User: The target is the bacterial TrpR-like protein YerC/YecD.

Target sequence: MNAKLRTKETAMLCQAFLALEAEEECLAFFEDLLTVQELQSIAQRLAVAQLLDQGQTYEDIARLTGASSATISRVKRALAFGADGYRLVLDRLAKAR

Starting antibody Fv, with heavy (H:) and light (L:) chains each numbered sequentially: VH: QVQLLESGAVLARPGTSVKISCKASGFSIEFVIIHWVKQRPGQGLEWIGGNIEGWGATMYDPKFQGRVTITADTSTSTVFMELSSLRSEDTAVYYCARGYNMGLAYWGQGTLVTVSS VL: DIQMTQSPSSLSASVGDRVTITCKASQDIDGMLSWYQQKPEKAPKSLIYYATRLDDGVPSRFSGSGSGTDYTLTISSLQPEDFATYYCLQNWLEPLTFGGGTKVEIK

Structure prediction before any mutation:
Amino acid sequence: MNAKLRTKETAMLCQAFLALEAEEECLAFFEDLLTVQELQSIAQRLAVAQLLDQGQTYEDIARLTGASSATISRVKRALAFGADGYRLVLDRLAKAR
Amino acid sequence: QVQLLESGAVLARPGTSVKISCKASGFSIEFVIIHWVKQRPGQGLEWIGGNIEGWGATMYDPKFQGRVTITADTSTSTVFMELSSLRSEDTAVYYCARGYNMGLAYWGQGTLVTVSS
Amino acid sequence: DIQMTQSPSSLSASVGDRVTITCKASQDIDGMLSWYQQKPEKAPKSLIYYATRLDDGVPSRFSGSGSGTDYTLTISSLQPEDFATYYCLQNWLEPLTFGGGTKVEIK
């Protein structure tokens, strides 16, 4: 875990995310917290990670998500060599009913 | 436990169709790609296509164009591959496989399809 | 389509030998390559993903290397259970394509 991410502000942000209990609460918080572009960028990175994890090709990921080659490459490295945050979330999403 | 259970072996006549099922357990198929892979007797592996329901996306190798249809039923966690206009060269084992870690990590046991006149 | 030229198509080796298997892609596939082991009448088993990453439960004698168009699977000390057919797979571009396979035989 990157020690630079351990600040009072990031701890509060983590607790705020953990307090959300429904999709509508998440959307309301994201609307206040993020610009549309920031939210779209974050959502796009997660979609790229999911499709990469599932063996989707570069060309189809670009087509389905609109992501640039730079974004796809960055997410590839994070999925393979990062802090396993994508692995954790993707596994939980795959188990959801 | 992640498991993929395929339907049983099929004996079919040329010109007919076969529909193979792949039942997933231990995960939801909505945001997972189930890939289909063909292996003729004594031959190598050949990708057929894949489907991810949550994206409304189905992908096919052009070599199977017009003859293969991959569908899914998320309520039963089952993916299907239908191959039509069967020929003798369609005699093969057909595997379903789940995408994971940028590869095909989990495999069904395969379904033998025999096409004989 | 990206062609995956796998070599050799077969090889004979003894327990304890170092074995190398290569896959050459017809174009750069940016490390999007995985390795599989298949025993007779069994489904393939995943060994290596993203060219170099060992899958869970795979013995450390297996390793993957390479980049661009040239990729290698190495078995550092062949064991009796390693006699099988090995395949590479690229998933950089559709259609996904396998190499032709390498049958590793005893002796």
């Amino acid at each position: 875990m990157n020690a630079k991410l351990r600040t009072k502000e990031t701890a509060m942000l983590c607790q705020a995310f953990l307090a959300l209990e429904a999709e509508e609460e998440c959307l309301a918080f994201f609307e206040d917290l993020l610009t549309v572009q920031e939210l779209q960028s974050i959502a796009q990175r997660l979609a790229v990670a999911q499709l990469l994890d599932q063996g989707q090709t570069y060309e189809d990921i670009a087509r389905l998500t609109g992501a640039s080659s730079a974004t796809i490459s960055r997410v590839k490295r994070a999925l393979a060599f990062g802090a396993d945050g994508y692995r954790l979330v993707l596994d939980r999403l795959a188990k959801a009913r | 436990q992640v498991q993929l259970l395929e339907s049983g072996a099929v004996l079919a006549r040329p010109g007919t169709s076969v529909k193979i099922s792949c039942k997933a357990s231990g995960f939801s198929i909505e945001f997972v790609i189930i890939h289909w892979v063909k292996q003729r007797p004594g031959q190598g592996l050949e990708w057929i296509g894949g489907n991810i329901e949550g994206w409304g996306a189905t992908m096919y190798d052009p070599k199977f164009q017009g003859r293969v249809t991959i569908t899914a039923d998320t309520s039963t966690s089952t993916v299907f591959m239908e191959l039509s206009s069967l020929r003798s060269e369609d005699t093969a084992v057909y595997y379903c496989a789940r995408g994971y870690n940028m590869g095909l990590a989990y495999w069904g046991q395969g379904t033998l399809v025999t096409v004989s006149s | 389509d990206i062609q995956m030229t796998q070599s050799p198509s077969s090889l004979s080796a003894s327990v304890g030998d170092r074995v190398t298997i290569t896959c050459k892609a017809s174009q750069d596939i940016d490390g999007m390559l995985s390795w599989y082991q298949q025993k007779p009448e069994k489904a393939p088993k995943s060994l290596i993903y993203y060219a170099t990453r060992l899958d869970d439960g795979v013995p450390s004698r297996f390793s993957g290397s390479g980049s661009g168009t040239d990729y290698t699977l190495t078995i550092s000390s062949l064991q009796p259970e390693d006699f099988a057919t090995y395949y590479c797979l690229q998933n950089w571009l559709e259609p996904l394509t396998f190499g032709g396979g390498t049958k590793v035989e005893i002796k």

Expert: Every structure and binding outcome here is predicted by computation, and none is measured.

User: What does H:F31V+H:Y100N+L:N91R do?

Expert: It comes out far behind the starting design in the prediction. H:V31 packs against the target's A94 instead of Q50. H:N100 loses the tyrosine's packing on target residues R87 and D91 and its hydrogen bond to D91, while H:N101 loses its backbone pairing with the target's D53. L:R91 keeps the hydrogen bond to the target's G55. No single mutation can be blamed.

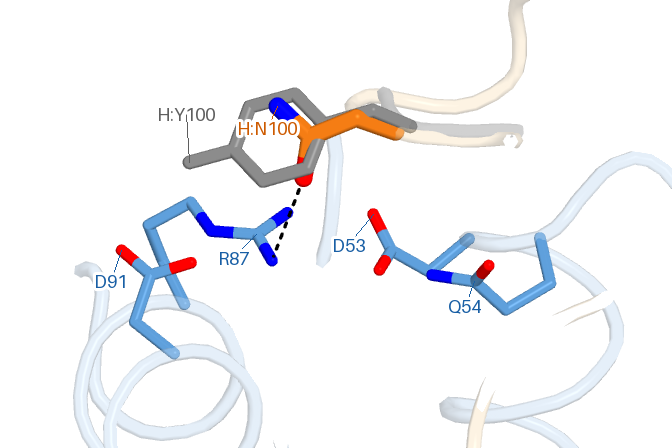
H:Y100N near D53, Q54, R87 and D91, with the old side chain gray, the new one orange and target residues blue. Each close-up shows one of several predicted models, with close polar atoms joined by dashes; the text follows the consensus of the predictions, so the two can differ.

User: With unprefixed residues always meaning the target's, what about H:M59R+L:Y50H+L:N91D?

Expert: This is predicted to bind far worse, and no reliable pose emerges. Originally H:M59 rests on Q56, L:Y50 lies against K76, A80 and F81, and L:N91 hydrogen-bonds to the G55 backbone. A smaller ring or the new charges might disrupt these, but that is only inference.

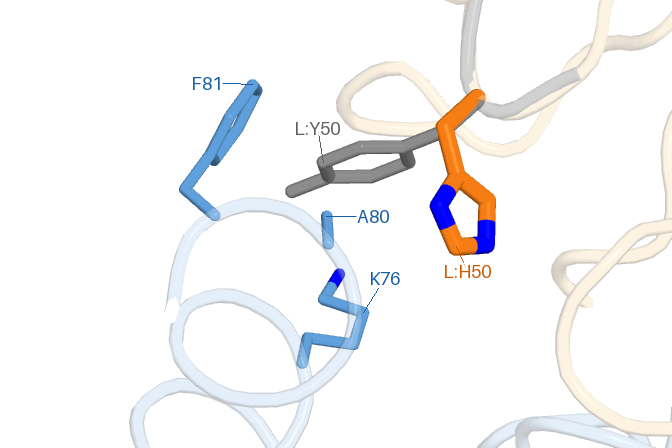
L:Y50H laid onto the earlier pose, beside K76, A80 and F81.

User: And H:S28G, in the first heavy-chain loop?

Expert: It comes out ahead in the prediction and becomes the running best. Serine and glycine make the same backbone hydrogen bond with A94, so the contacts don't explain the gain. Glycine's flexibility may help the loop settle.

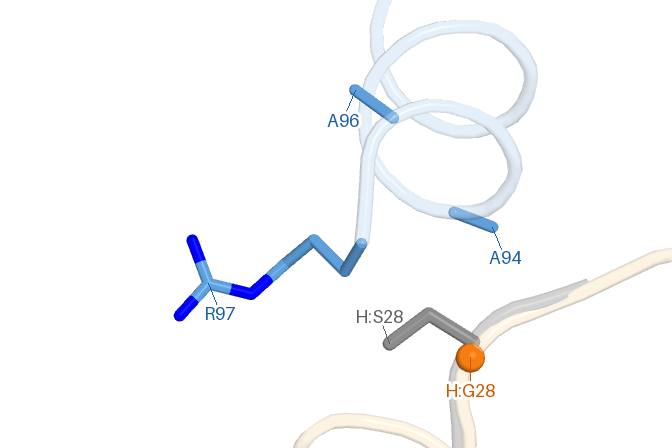
H:S28G near A94, A96 and R97.

User: What happens with H:E30Y+H:F31Y+L:E94S?

Expert: Predicted binding is better, and all three are carried forward. H:Y30 replaces a salt bridge to R97 with packing and a backbone hydrogen bond there. H:Y31 still lies against R97, trades packing on Q50 for a backbone hydrogen bond to it, and reaches L93. L:S94 removes a negative charge close to D60. Both the aromatic packing and the relief of repulsion could contribute.

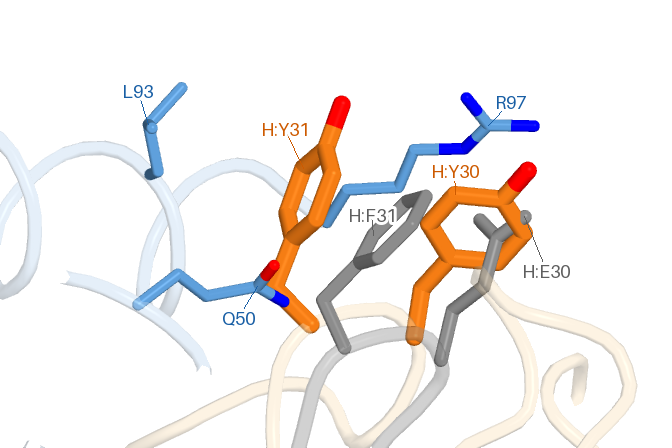
H:F31Y and H:E30Y beside Q50, L93 and R97.

User: How does H:Y30R+H:G99S+L:L93I fare?

Expert: The prediction puts it far behind the running best. H:R30 loses hold of R97, a like charge, and L:I93 only grazes E59, where leucine packs. H:S99 adds hydrogen bonds to the D53 and G55 backbone, but H:Y100 and H:N101 lose their backbone pairing with D53, and L:N91 its bond to G55. The serine may be displacing the third heavy-chain loop.

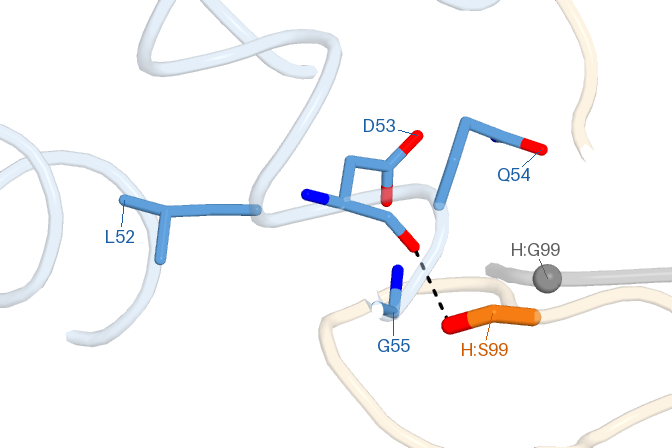
H:G99S against L52, D53, Q54 and G55.

User: What about L:M32W+L:L93K+L:L96E?

Expert: It is level in the prediction, so it isn't kept. Methionine touches only K76, whereas L:W32 also spreads over L52, T57, Y58, I61 and I72. L:K93 still packs on E59, and L:E96 settles against T57. However, L:D30 loses its salt bridge and hydrogen bond to K76, and H:M102 shifts from L52 to K76, so gains and losses may cancel.

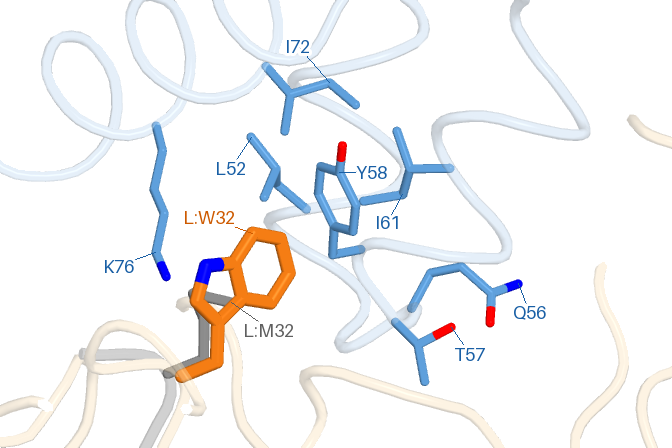
L:M32W among L52, T57, Y58, I61, I72 and K76.

User: What does H:I33A do alone?

Expert: Predicted binding is about the same, and the running best stays. Alanine gives up contact with Q56 but keeps the packing and backbone hydrogen bond at Q54. The larger side chain seems dispensable.

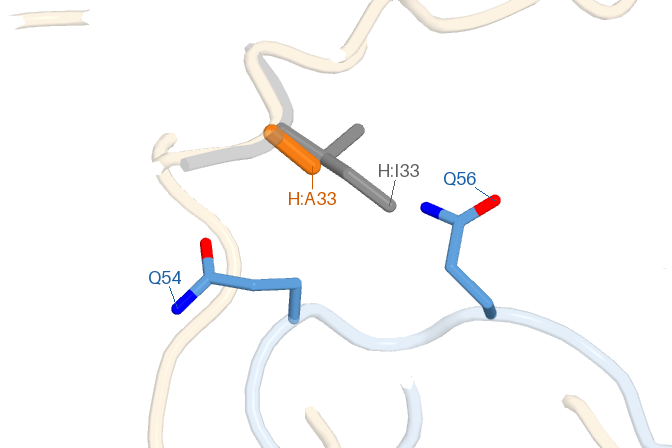
H:I33A beside Q54 and Q56.

User: And H:W55L, in the second heavy-chain loop?

Expert: That is predicted to bind far worse. Tryptophan covers A47, L51, L64 and T65 and hydrogen-bonds to Q50, while leucine reaches only L51. This largely hydrophobic patch appears to need a broad ring, and leucine also lacks the indole's hydrogen-bond donor.

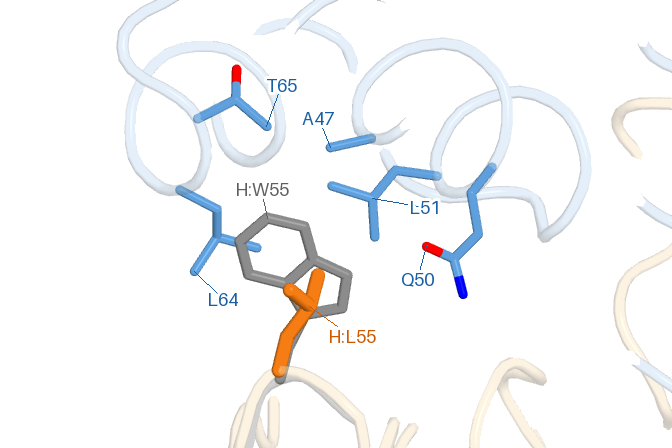
H:W55L facing A47, Q50, L51, L64 and T65.

User: How about H:I52Y in the same loop?

Expert: It comes out behind in the prediction. Isoleucine just brushes Q50 and L51, and tyrosine finds no stable contact here. Farther away, L:L93 loses its packing on E59. The ring may fit poorly, though the contacts say little about why.

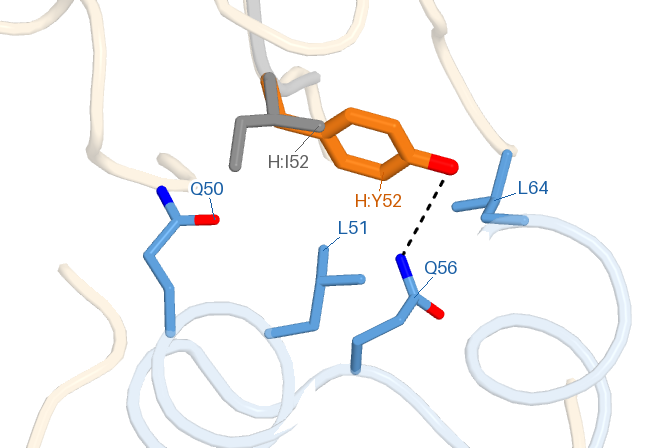
H:I52Y near Q50, L51, Q56 and L64.

User: What does H:G99H give?

Expert: A design that falls far behind in the prediction. Histidine keeps the backbone hydrogen bond to Q54 and packs on Q54 and G55. But H:Y100 and H:N101 lose their backbone pairing with D53, as in the serine variant, and H:R98 ends up near the similarly charged R87. A side chain here probably pushes the loop out of position.

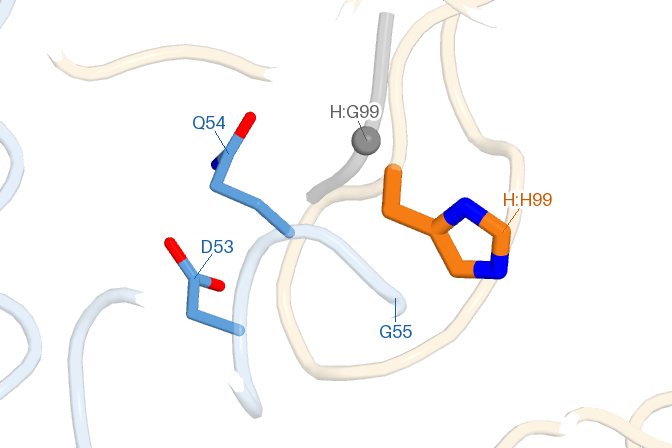
H:G99H against D53, Q54 and G55.

User: And H:Y100N by itself?

Expert: The prediction is essentially unchanged, and it isn't adopted. Asparagine keeps the hydrogen bonds to the D53 backbone and R87, while losing the ring's packing and the bond to D91. The ring thus seems optional, which suggests that the first step's drop involves the other mutations or their combination.

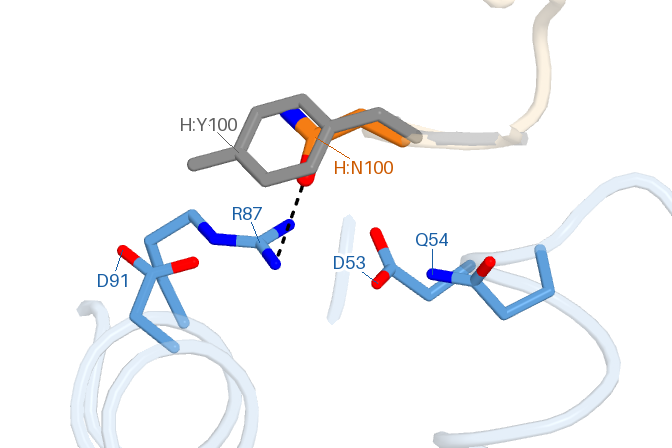
H:Y100N with D53, Q54, R87 and D91.

User: What about L:D30E, in the first light-chain loop?

Expert: It ties with the running best in the prediction and is set aside. Glutamate keeps aspartate's salt bridge and backbone hydrogen bond to K76. The flexible lysine can presumably meet an acid of either length.

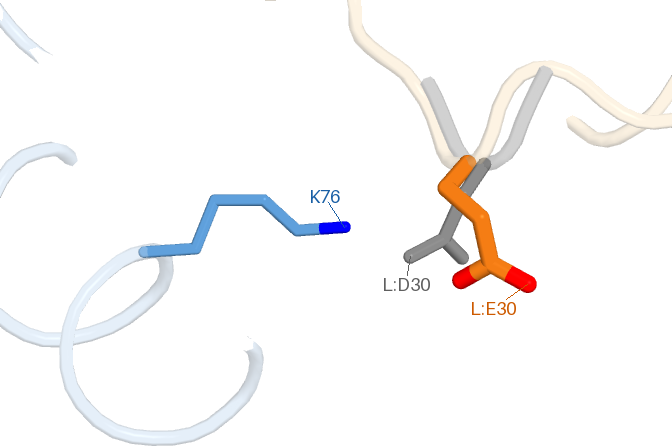
L:D30E beside K76.

User: How does H:I52Y+L:D30E+L:R53M do?

Expert: It is predicted to bind worse. This time H:Y52 packs on Q50 and L51 and hydrogen-bonds to Q50, while H:W55 loses its own bond to Q50. L:E30 lacks the K76 salt bridge. L:M53 stays against F81 but cannot make arginine's hydrogen bond to the A80 backbone. Since H:I52Y also trails alone, the cost of L:R53M is unclear.

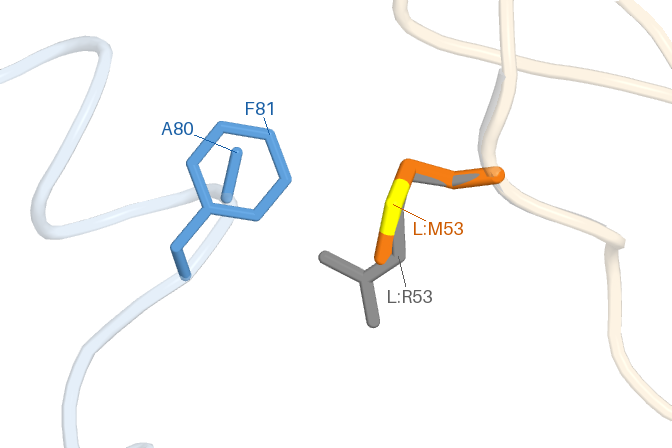
L:R53M next to A80 and F81.

User: And H:G99R?

Expert: Predicted binding is far worse, with no trustworthy pose. Glycine sits close enough to hydrogen-bond to Q54 through its backbone. Together with the serine and histidine results, this suggests there is no room for a side chain.

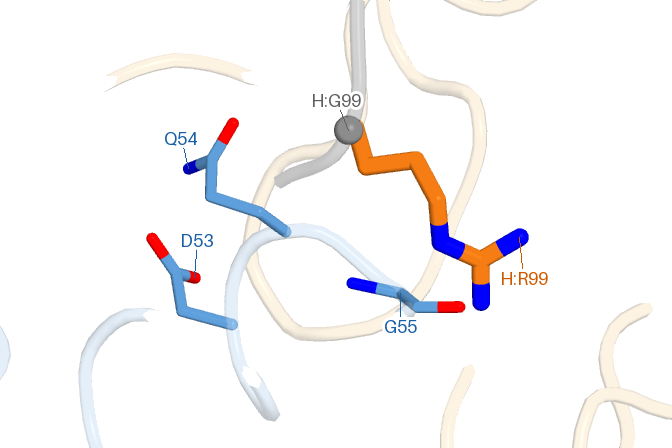
H:G99R near D53, Q54 and G55.

User: What happens with H:Y30L+L:M32E+L:L96P?

Expert: This set comes out behind in the prediction. L:E32 gains a salt bridge to K76, and L:P96 packs on T57. But H:L30 slips off R97, and neighbouring H:Y31 loses its contacts with Q50, L93 and R97. The tyrosine at H:30 may help hold that stretch in place.

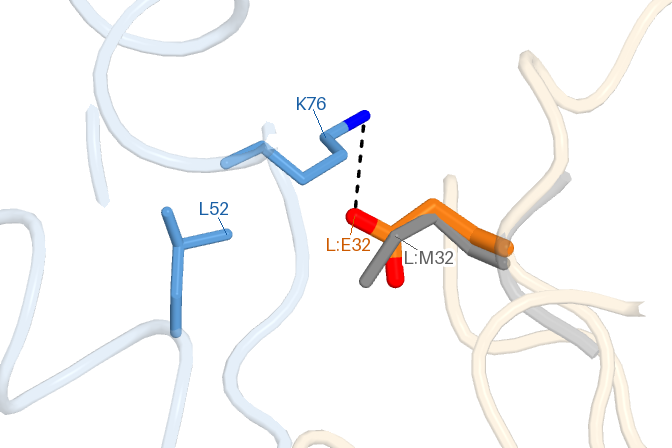
L:M32E with L52 and K76.

User: And H:Y30R+H:Y31N+L:M32E?

Expert: It too is predicted to bind worse. H:R30 makes no lasting contact, and H:N31 rests on Q50 without the backbone hydrogen bond or the reach to L93 and R97. L:E32 again pairs with K76, while L:D30 loses its backbone bond there. The new salt bridge apparently cannot make up for the lost aromatic packing.

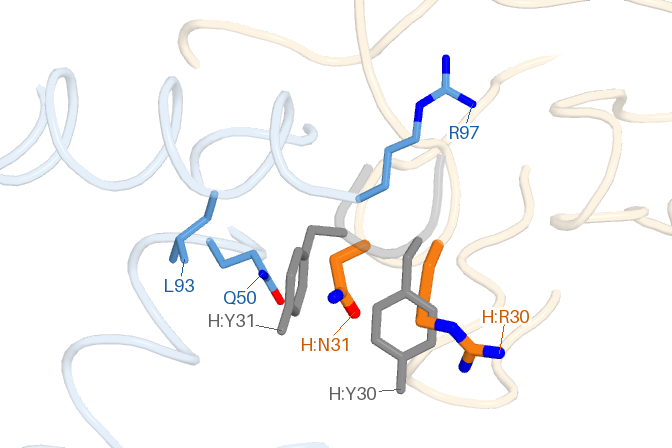
H:Y31N and H:Y30R near Q50, L93 and R97.

User: What about H:I33A+H:I52L+H:G54V?

Expert: This comes out ahead in the prediction and becomes the running best. H:A33 lets go of Q56, while H:L52 now packs on Q54 and Q56, perhaps using space the alanine frees. H:V54 only skims Q50, and H:V32 shifts from Q54 to A94. H:I33A is neutral alone, so the gain probably needs one or both of the others.

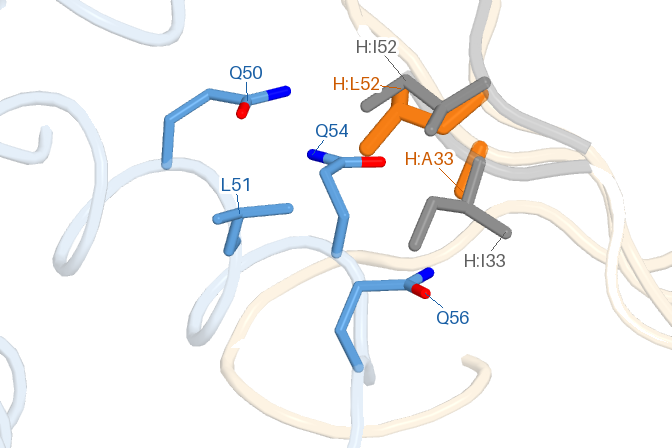
H:I33A and H:I52L beside Q50, L51, Q54 and Q56.

User: How does H:Y30E+H:Y31F+L:S94E fare?

Expert: Restoring these starting residues leaves the design far behind in the prediction. H:E30 keeps its backbone bond and packing at R97 and even adds a salt bridge. However, H:F31 loses L93, and L:E94 puts a negative charge back beside D60. Those are the likelier costs, though this step cannot separate them.

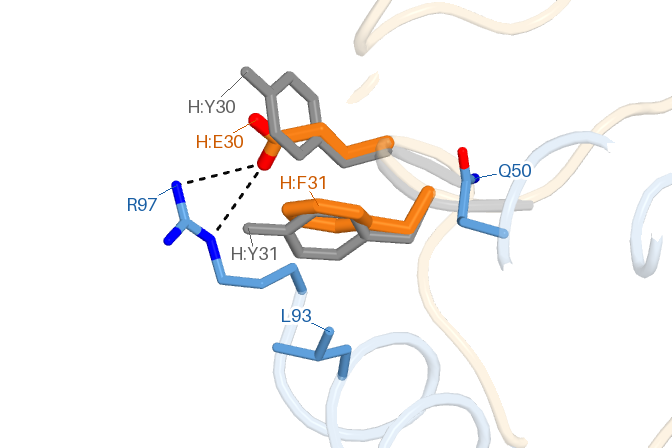
H:Y31F and H:Y30E beside Q50, L93 and R97.

User: Which design is best overall?

Expert: The one carrying H:S28G+H:E30Y+H:F31Y+H:I33A+H:I52L+H:G54V+L:E94S. It is predicted to bind far better than the start, with a confidently modelled interface.

Its sequence: VH: QVQLLESGAVLARPGTSVKISCKASGFGIYYVAIHWVKQRPGQGLEWIGGNLEVWGATMYDPKFQGRVTITADTSTSTVFMELSSLRSEDTAVYYCARGYNMGLAYWGQGTLVTVSS VL: DIQMTQSPSSLSASVGDRVTITCKASQDIDGMLSWYQQKPEKAPKSLIYYATRLDDGVPSRFSGSGSGTDYTLTISSLQPEDFATYYCLQNWLSPLTFGGGTKVEIK

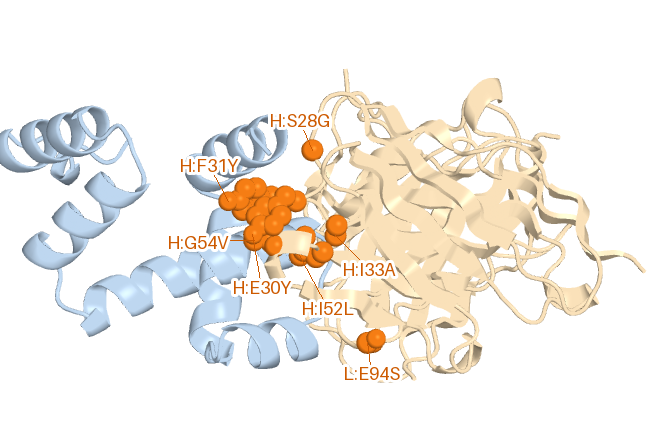
The final complex, with the target pale blue, the binder pale orange and side chains that differ from the start as orange spheres.

User: So what does this target want from a binder?

Expert: The predictions favor a close backbone fit around D53 and Q54. Glycine at H:99 appears to let H:Y100, H:N101 and H:M102 pair with D53, while H:100 can be tyrosine or asparagine. They also favor tryptophan at H:55 over the A47, L51, L64 and T65 patch, and glycine at H:28 beside A94.

As groups, they favor tyrosines at H:30 and H:31 against L93 and R97 with a small neutral residue at L:94, and alanine at H:33 with leucine at H:52 and valine at H:54. The best model retains an acid at L:30 for K76, L:Y50 and L:R53 at A80 and F81, and L:N91 and L:W92 at G55 and Y58, although none is shown individually to be essential.

The predictions argue against a side chain at H:99, shrinking H:W55, tyrosine at H:52 and, less certainly, an acid near D60 or arginine facing R97. Extra contacts seem to help little when they displace existing backbone hydrogen bonds.